Side-chain changes in a nanobody against an FAD-binding protein

The target was an FAD-binding FR-type domain-containing protein from Acidimicrobiia.

Target sequence: MADDDDLKARLLAVRKPPPAFEEVRVAEHVELTSRMLRVTLEGDVLRRIEIDQPAMSVRFVVPWPGDELELPEWNGNEFLLADGSRPALRTFTPLRHDAASGRLDLEIVRHEGGAVSNWAETAARGSAAALSGPGVGYEFPADASRLLVFGDETALPAVGQLIDMAPADLVLDIHAEVIRADARLDLGARLIDSVTWYETPSGATPGGRLADRMGELDELPGDTHVWAAGEASSVQRIRNHLFKSLGVERSRGTVRGYWKPARH

Starting nanobody, numbered sequentially along the chain: EVQLVESGGGLVQPGGSLTLSCAASGFTFRKLAMAWYRQAPGKKRELVAAIARSAASNYMDSVKGRFTISRDNAKNSVYLQMNSLRAEDTAVYYCARYYVFGGEVDSWGQGTLVTVSS

All structures and binding effects here were computed rather than measured, and should be read as predictions.

The first design carried Y99H, in the binder's CDR3. Predicted target engagement fell relative to the starting nanobody, which served as the reference, meaning the best design so far. Y99 had rested against target R96, whereas the histidine variant could not be placed on the target with confidence. A tyrosine ring offers a broad face to an arginine, and the smaller imidazole may have been a poor substitute.

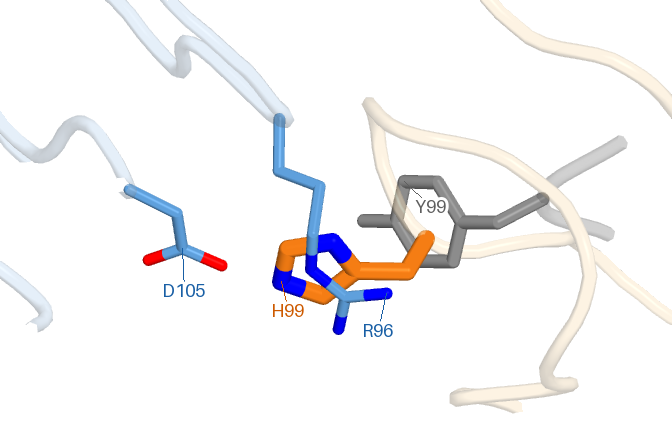
Y99H overlaid on the earlier design's pose near target R96 and D105, with the old side chain gray, the new one orange and target residues blue. Each close-up shows one of several predicted models, with close polar atoms joined by dashes; the discussion ignores those that don't recur across predictions.

Y99D, at the same position, gave a worse predicted binder. Aspartate might in principle have paired with target R96, but again no reliable pose emerged. Taken with the histidine result, this suggested that the tyrosine's packing was worth more here than an opposite charge. Y99 was kept.

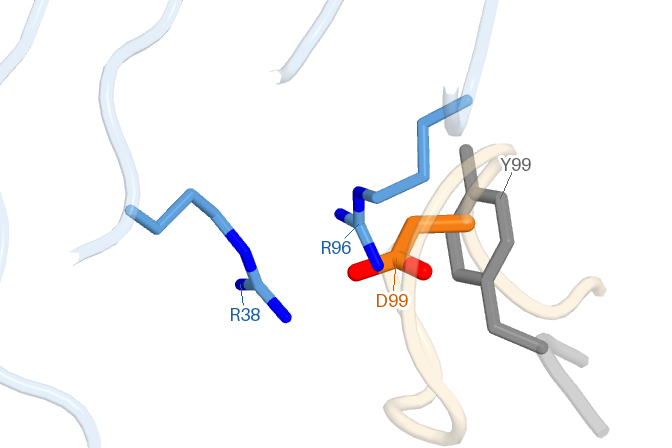
Y99D overlaid on the earlier design's pose, with target R38 and R96.

The next change was F101Y, also in CDR3, and the computed verdict was a gain. F101 had occupied a largely nonpolar pocket formed by target L156, P157, G160, L185 and L187, together with the acidic E107. Tyrosine kept all these contacts, reached target L95 and made a hydrogen bond to E107. The added hydroxyl apparently supplied a polar partner without sacrificing the ring's fit, outweighing the loss of a backbone hydrogen bond between binder R53 and target D164. This design became the reference.

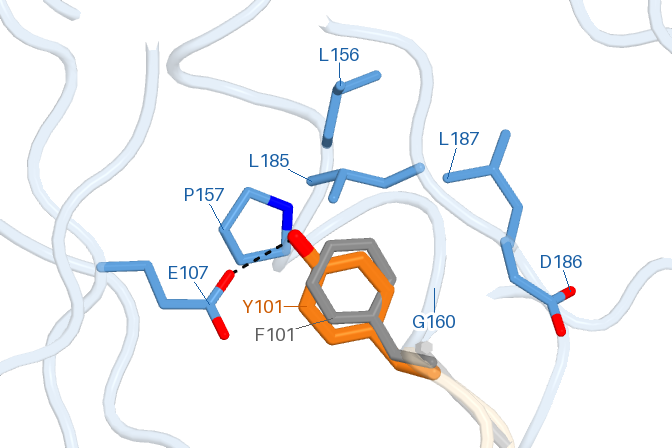
F101Y among target E107, L156, P157, G160 and L185 to L187.

The S54G mutant, altered in CDR2, was expected to bind far more avidly than the reference. In that reference, S54 only grazed target D164 and A166. Glycine formed main-chain hydrogen bonds with the backbones of target D164 and A168. Its neighbors benefited too: binder A52 settled against D164, and binder R53 gained backbone hydrogen bonding to the same residue. With no side chain and unusual conformational freedom, glycine probably let the loop lie closer to the end of the target helix. S54G was carried forward with F101Y.

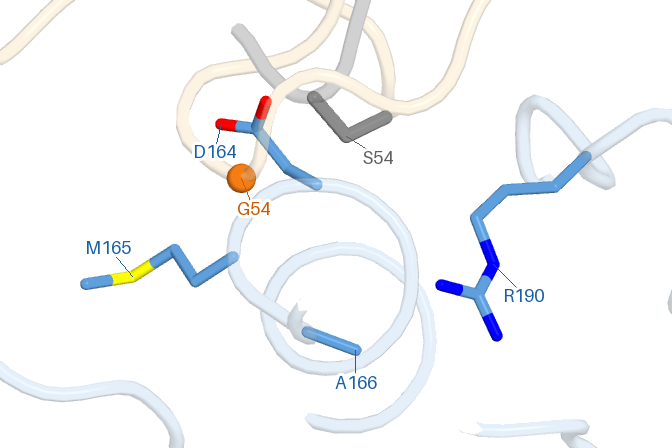
S54G beside target D164, M165, A166 and R190.

The effect of G102D, in CDR3, was a large drop in predicted engagement. G102 had made a backbone-to-backbone hydrogen bond with target D186. Aspartate exchanged this for salt bridges to target R38 and R96, but also came near the like-charged target E107, while binder Y101 lost touch with target L95. The new ion pairs seemingly could not pay for the missing backbone bond, the repulsion and the disturbed pocket. The reference kept its glycine.

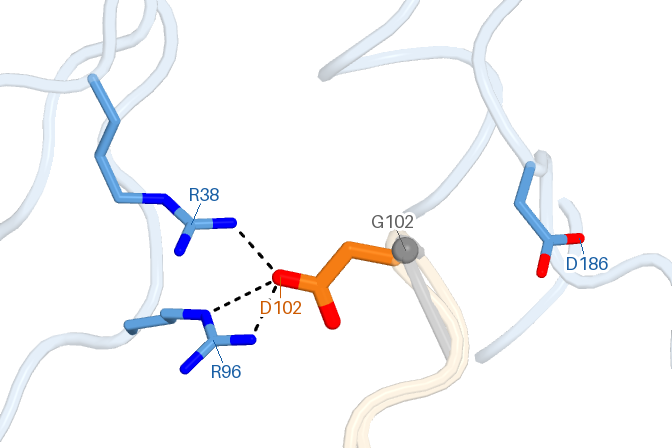
G102D with target R38, R96 and D186.

S57T, in CDR2, made essentially no difference to predicted binding. Serine had only brushed target L191, and threonine found no lasting contact. The position appeared to contribute little with either side chain, and the change was not adopted.

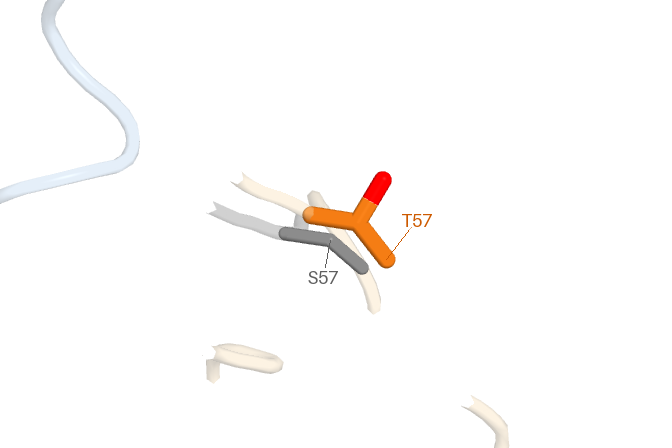
S57T, with no target residue near enough to be drawn.

For G54V, the modeled verdict was a heavy loss. The backbone hydrogen bonds from G54 to target D164 and A168 disappeared, leaving valine in only glancing contact with target M165, A166 and A168. The packing of binder A52 and the backbone bonds of binder R53 to D164 went as well. A branched side chain probably held the loop away from the target, undoing what glycine had allowed. G54 stayed.

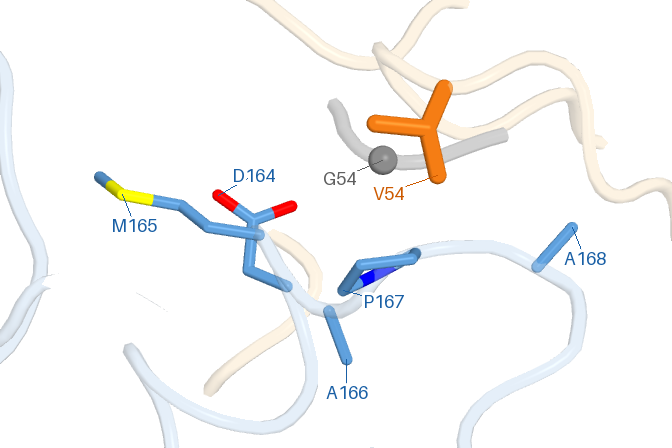
G54V alongside target residues D164 to A168.

The R30Y mutant, altered in CDR1, was predicted to bind less avidly than the reference. R30 had made only light contact with target E50, and tyrosine made no consistent contact at all. So faint an interaction did not fully explain the result, although a positive charge can attract a nearby glutamate without close packing. Arginine was retained.

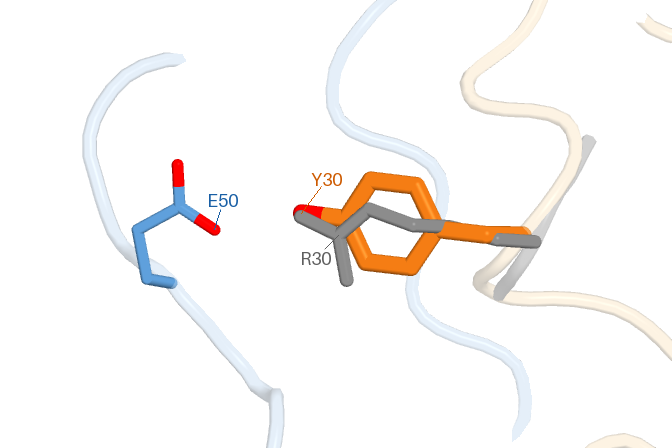
R30Y near target E50.

With G54D, computed engagement fell far below that of the reference. Where glycine had bonded to the backbones of target D164 and A168, the aspartate variant yielded no dependable pose, so its contacts could not be read. Repulsion from D164 was one possibility. However, uncharged serine and valine had also fared much worse than glycine, so a lack of room or a need for glycine's backbone geometry was the simpler inference. The change was discarded.

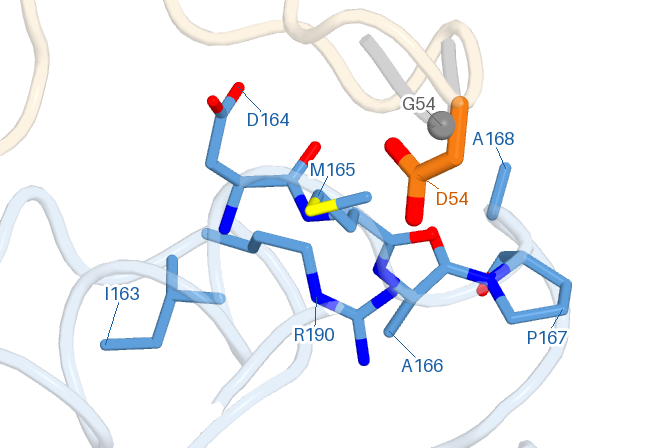
G54D overlaid on the earlier design's pose, with target I163 to A168 and R190.

Y101R, in CDR3, produced a weaker predicted binder. Arginine formed a salt bridge with target E107 and still lay against G160 and L187, but it gave up the tyrosine's packing with target L95, L156, P157 and L185. It also brought a positive charge close to target R38. Matching the pocket's acidic residue seemed insufficient when its nonpolar walls were left uncovered, and the reference stood.

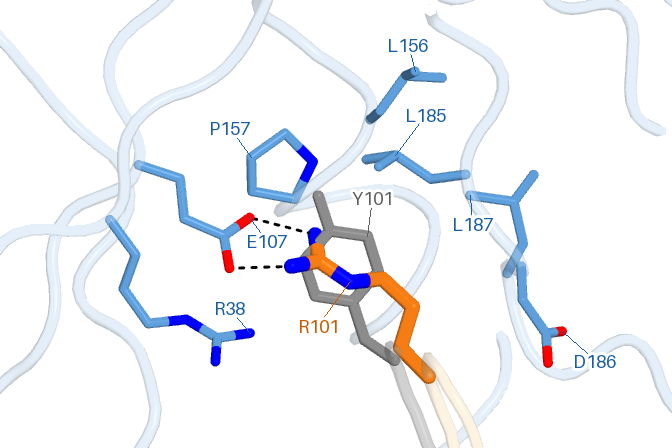
Y101R among target R38, E107, L156, P157 and L185 to L187.

Y101M followed, and the computed verdict was a loss. Methionine preserved the contacts with target L156, P157, G160, L185 and L187, but reached neither L95 nor E107. Arginine had thus served mainly the polar part of the pocket, and methionine the nonpolar part. Tyrosine, which was kept, probably outranked both of them, and phenylalanine too, because it combined broad packing with a hydrogen bond.

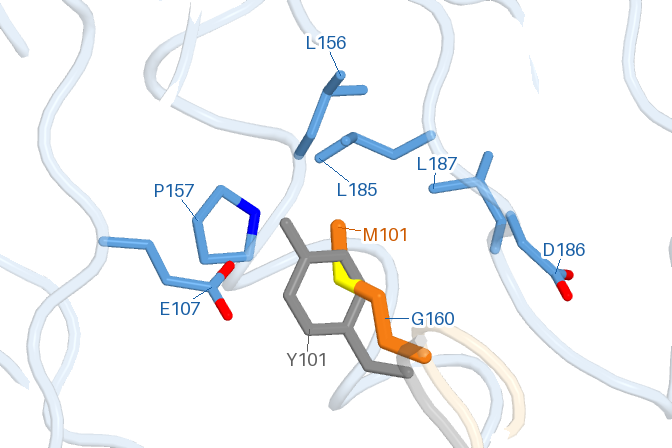
Y101M among target E107, L156, P157, G160 and L185 to L187.

The N58S mutant, altered in CDR2, was expected to bind about as well as the reference. Asparagine had been in marginal contact with target L191. Serine packed against that leucine and made a hydrogen bond to the backbone of target R190. The added contacts brought no clear advantage, for reasons the structure did not reveal, and N58 remained.

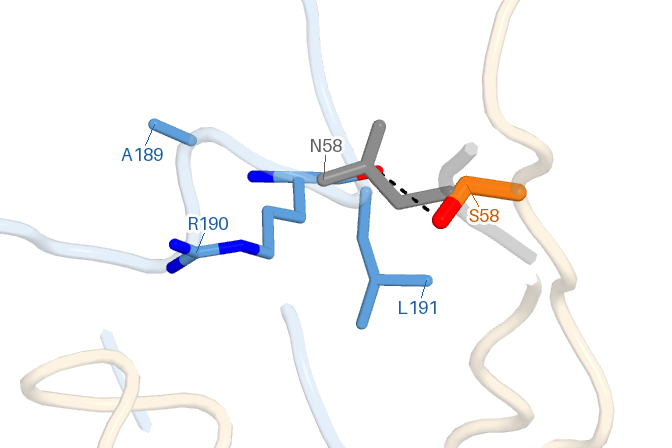
N58S beside target A189, R190 and L191.

V100P, in CDR3, reduced modeled engagement relative to the reference. Proline lay against target D164 just as valine had, but the adjacent binder Y101 lost its contact with target L95. Proline restricts the backbone and removes an amide hydrogen, so it may have shifted the loop that presents the tyrosine to its pocket. Valine was retained.

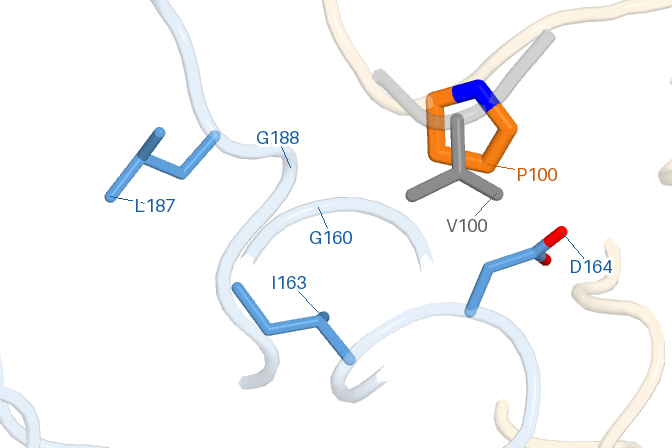
V100P with target G160, I163, D164, L187 and G188.

A50L, in CDR2, gave a better predicted binder. Alanine had made no persistent contact with the target, whereas leucine reached target R190 and L191. The longer side chain probably filled a gap beside the leucine and the aliphatic stretch of the arginine. Binder Y101 no longer touched target L185, but the balance was favorable, and this design became the reference.

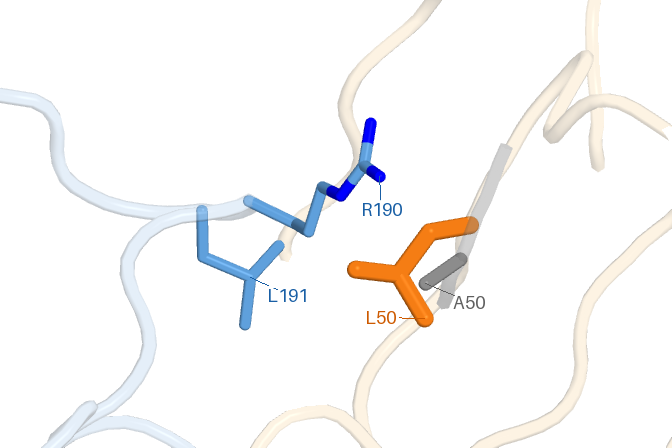
A50L beside target R190 and L191.

The best design of the series combined A50L, S54G and F101Y. It ranked far above the starting nanobody in predicted binding, and its interface was modeled with confidence.

Final sequence: EVQLVESGGGLVQPGGSLTLSCAASGFTFRKLAMAWYRQAPGKKRELVALIARGAASNYMDSVKGRFTISRDNAKNSVYLQMNSLRAEDTAVYYCARYYVYGGEVDSWGQGTLVTVSS

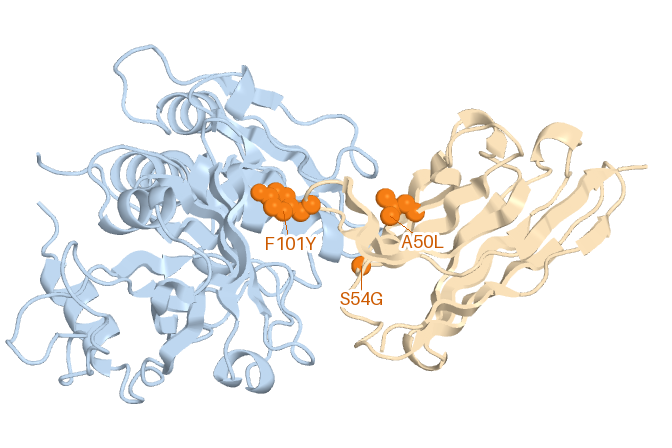
The whole final complex, with the target pale blue, the binder pale orange and the changes A50L, S54G and F101Y marked as orange spheres.

For this target, the predictions favored a binder anchored by both CDR3 and CDR2. In CDR3, tyrosine at 101 filled the pocket around target L156, P157 and L187 while bonding to E107. Around it, the preferred residues were tyrosine at 99 against target R96, valine at 100 against target D164 and glycine at 102 along the backbone of target D186. In CDR2, glycine at 54 allowed main-chain bonding to target D164 and A168, and a larger nonpolar residue, leucine, at 50 covered target R190 and L191. Salt bridges completed the final interface, from binder R30 and K31 to target E50 and from binder E104 to target R38 and R96, although K31 and E104 were never varied.

Small polar replacements at binder positions 57 and 58 mattered little. The predictions argued against histidine or aspartate at 99, proline at 100, arginine or methionine at 101, and trading the charge at 30 for tyrosine. Above all, they disfavored the side chains tried at 54 and 102, where glycine let the backbones of binder and target meet directly.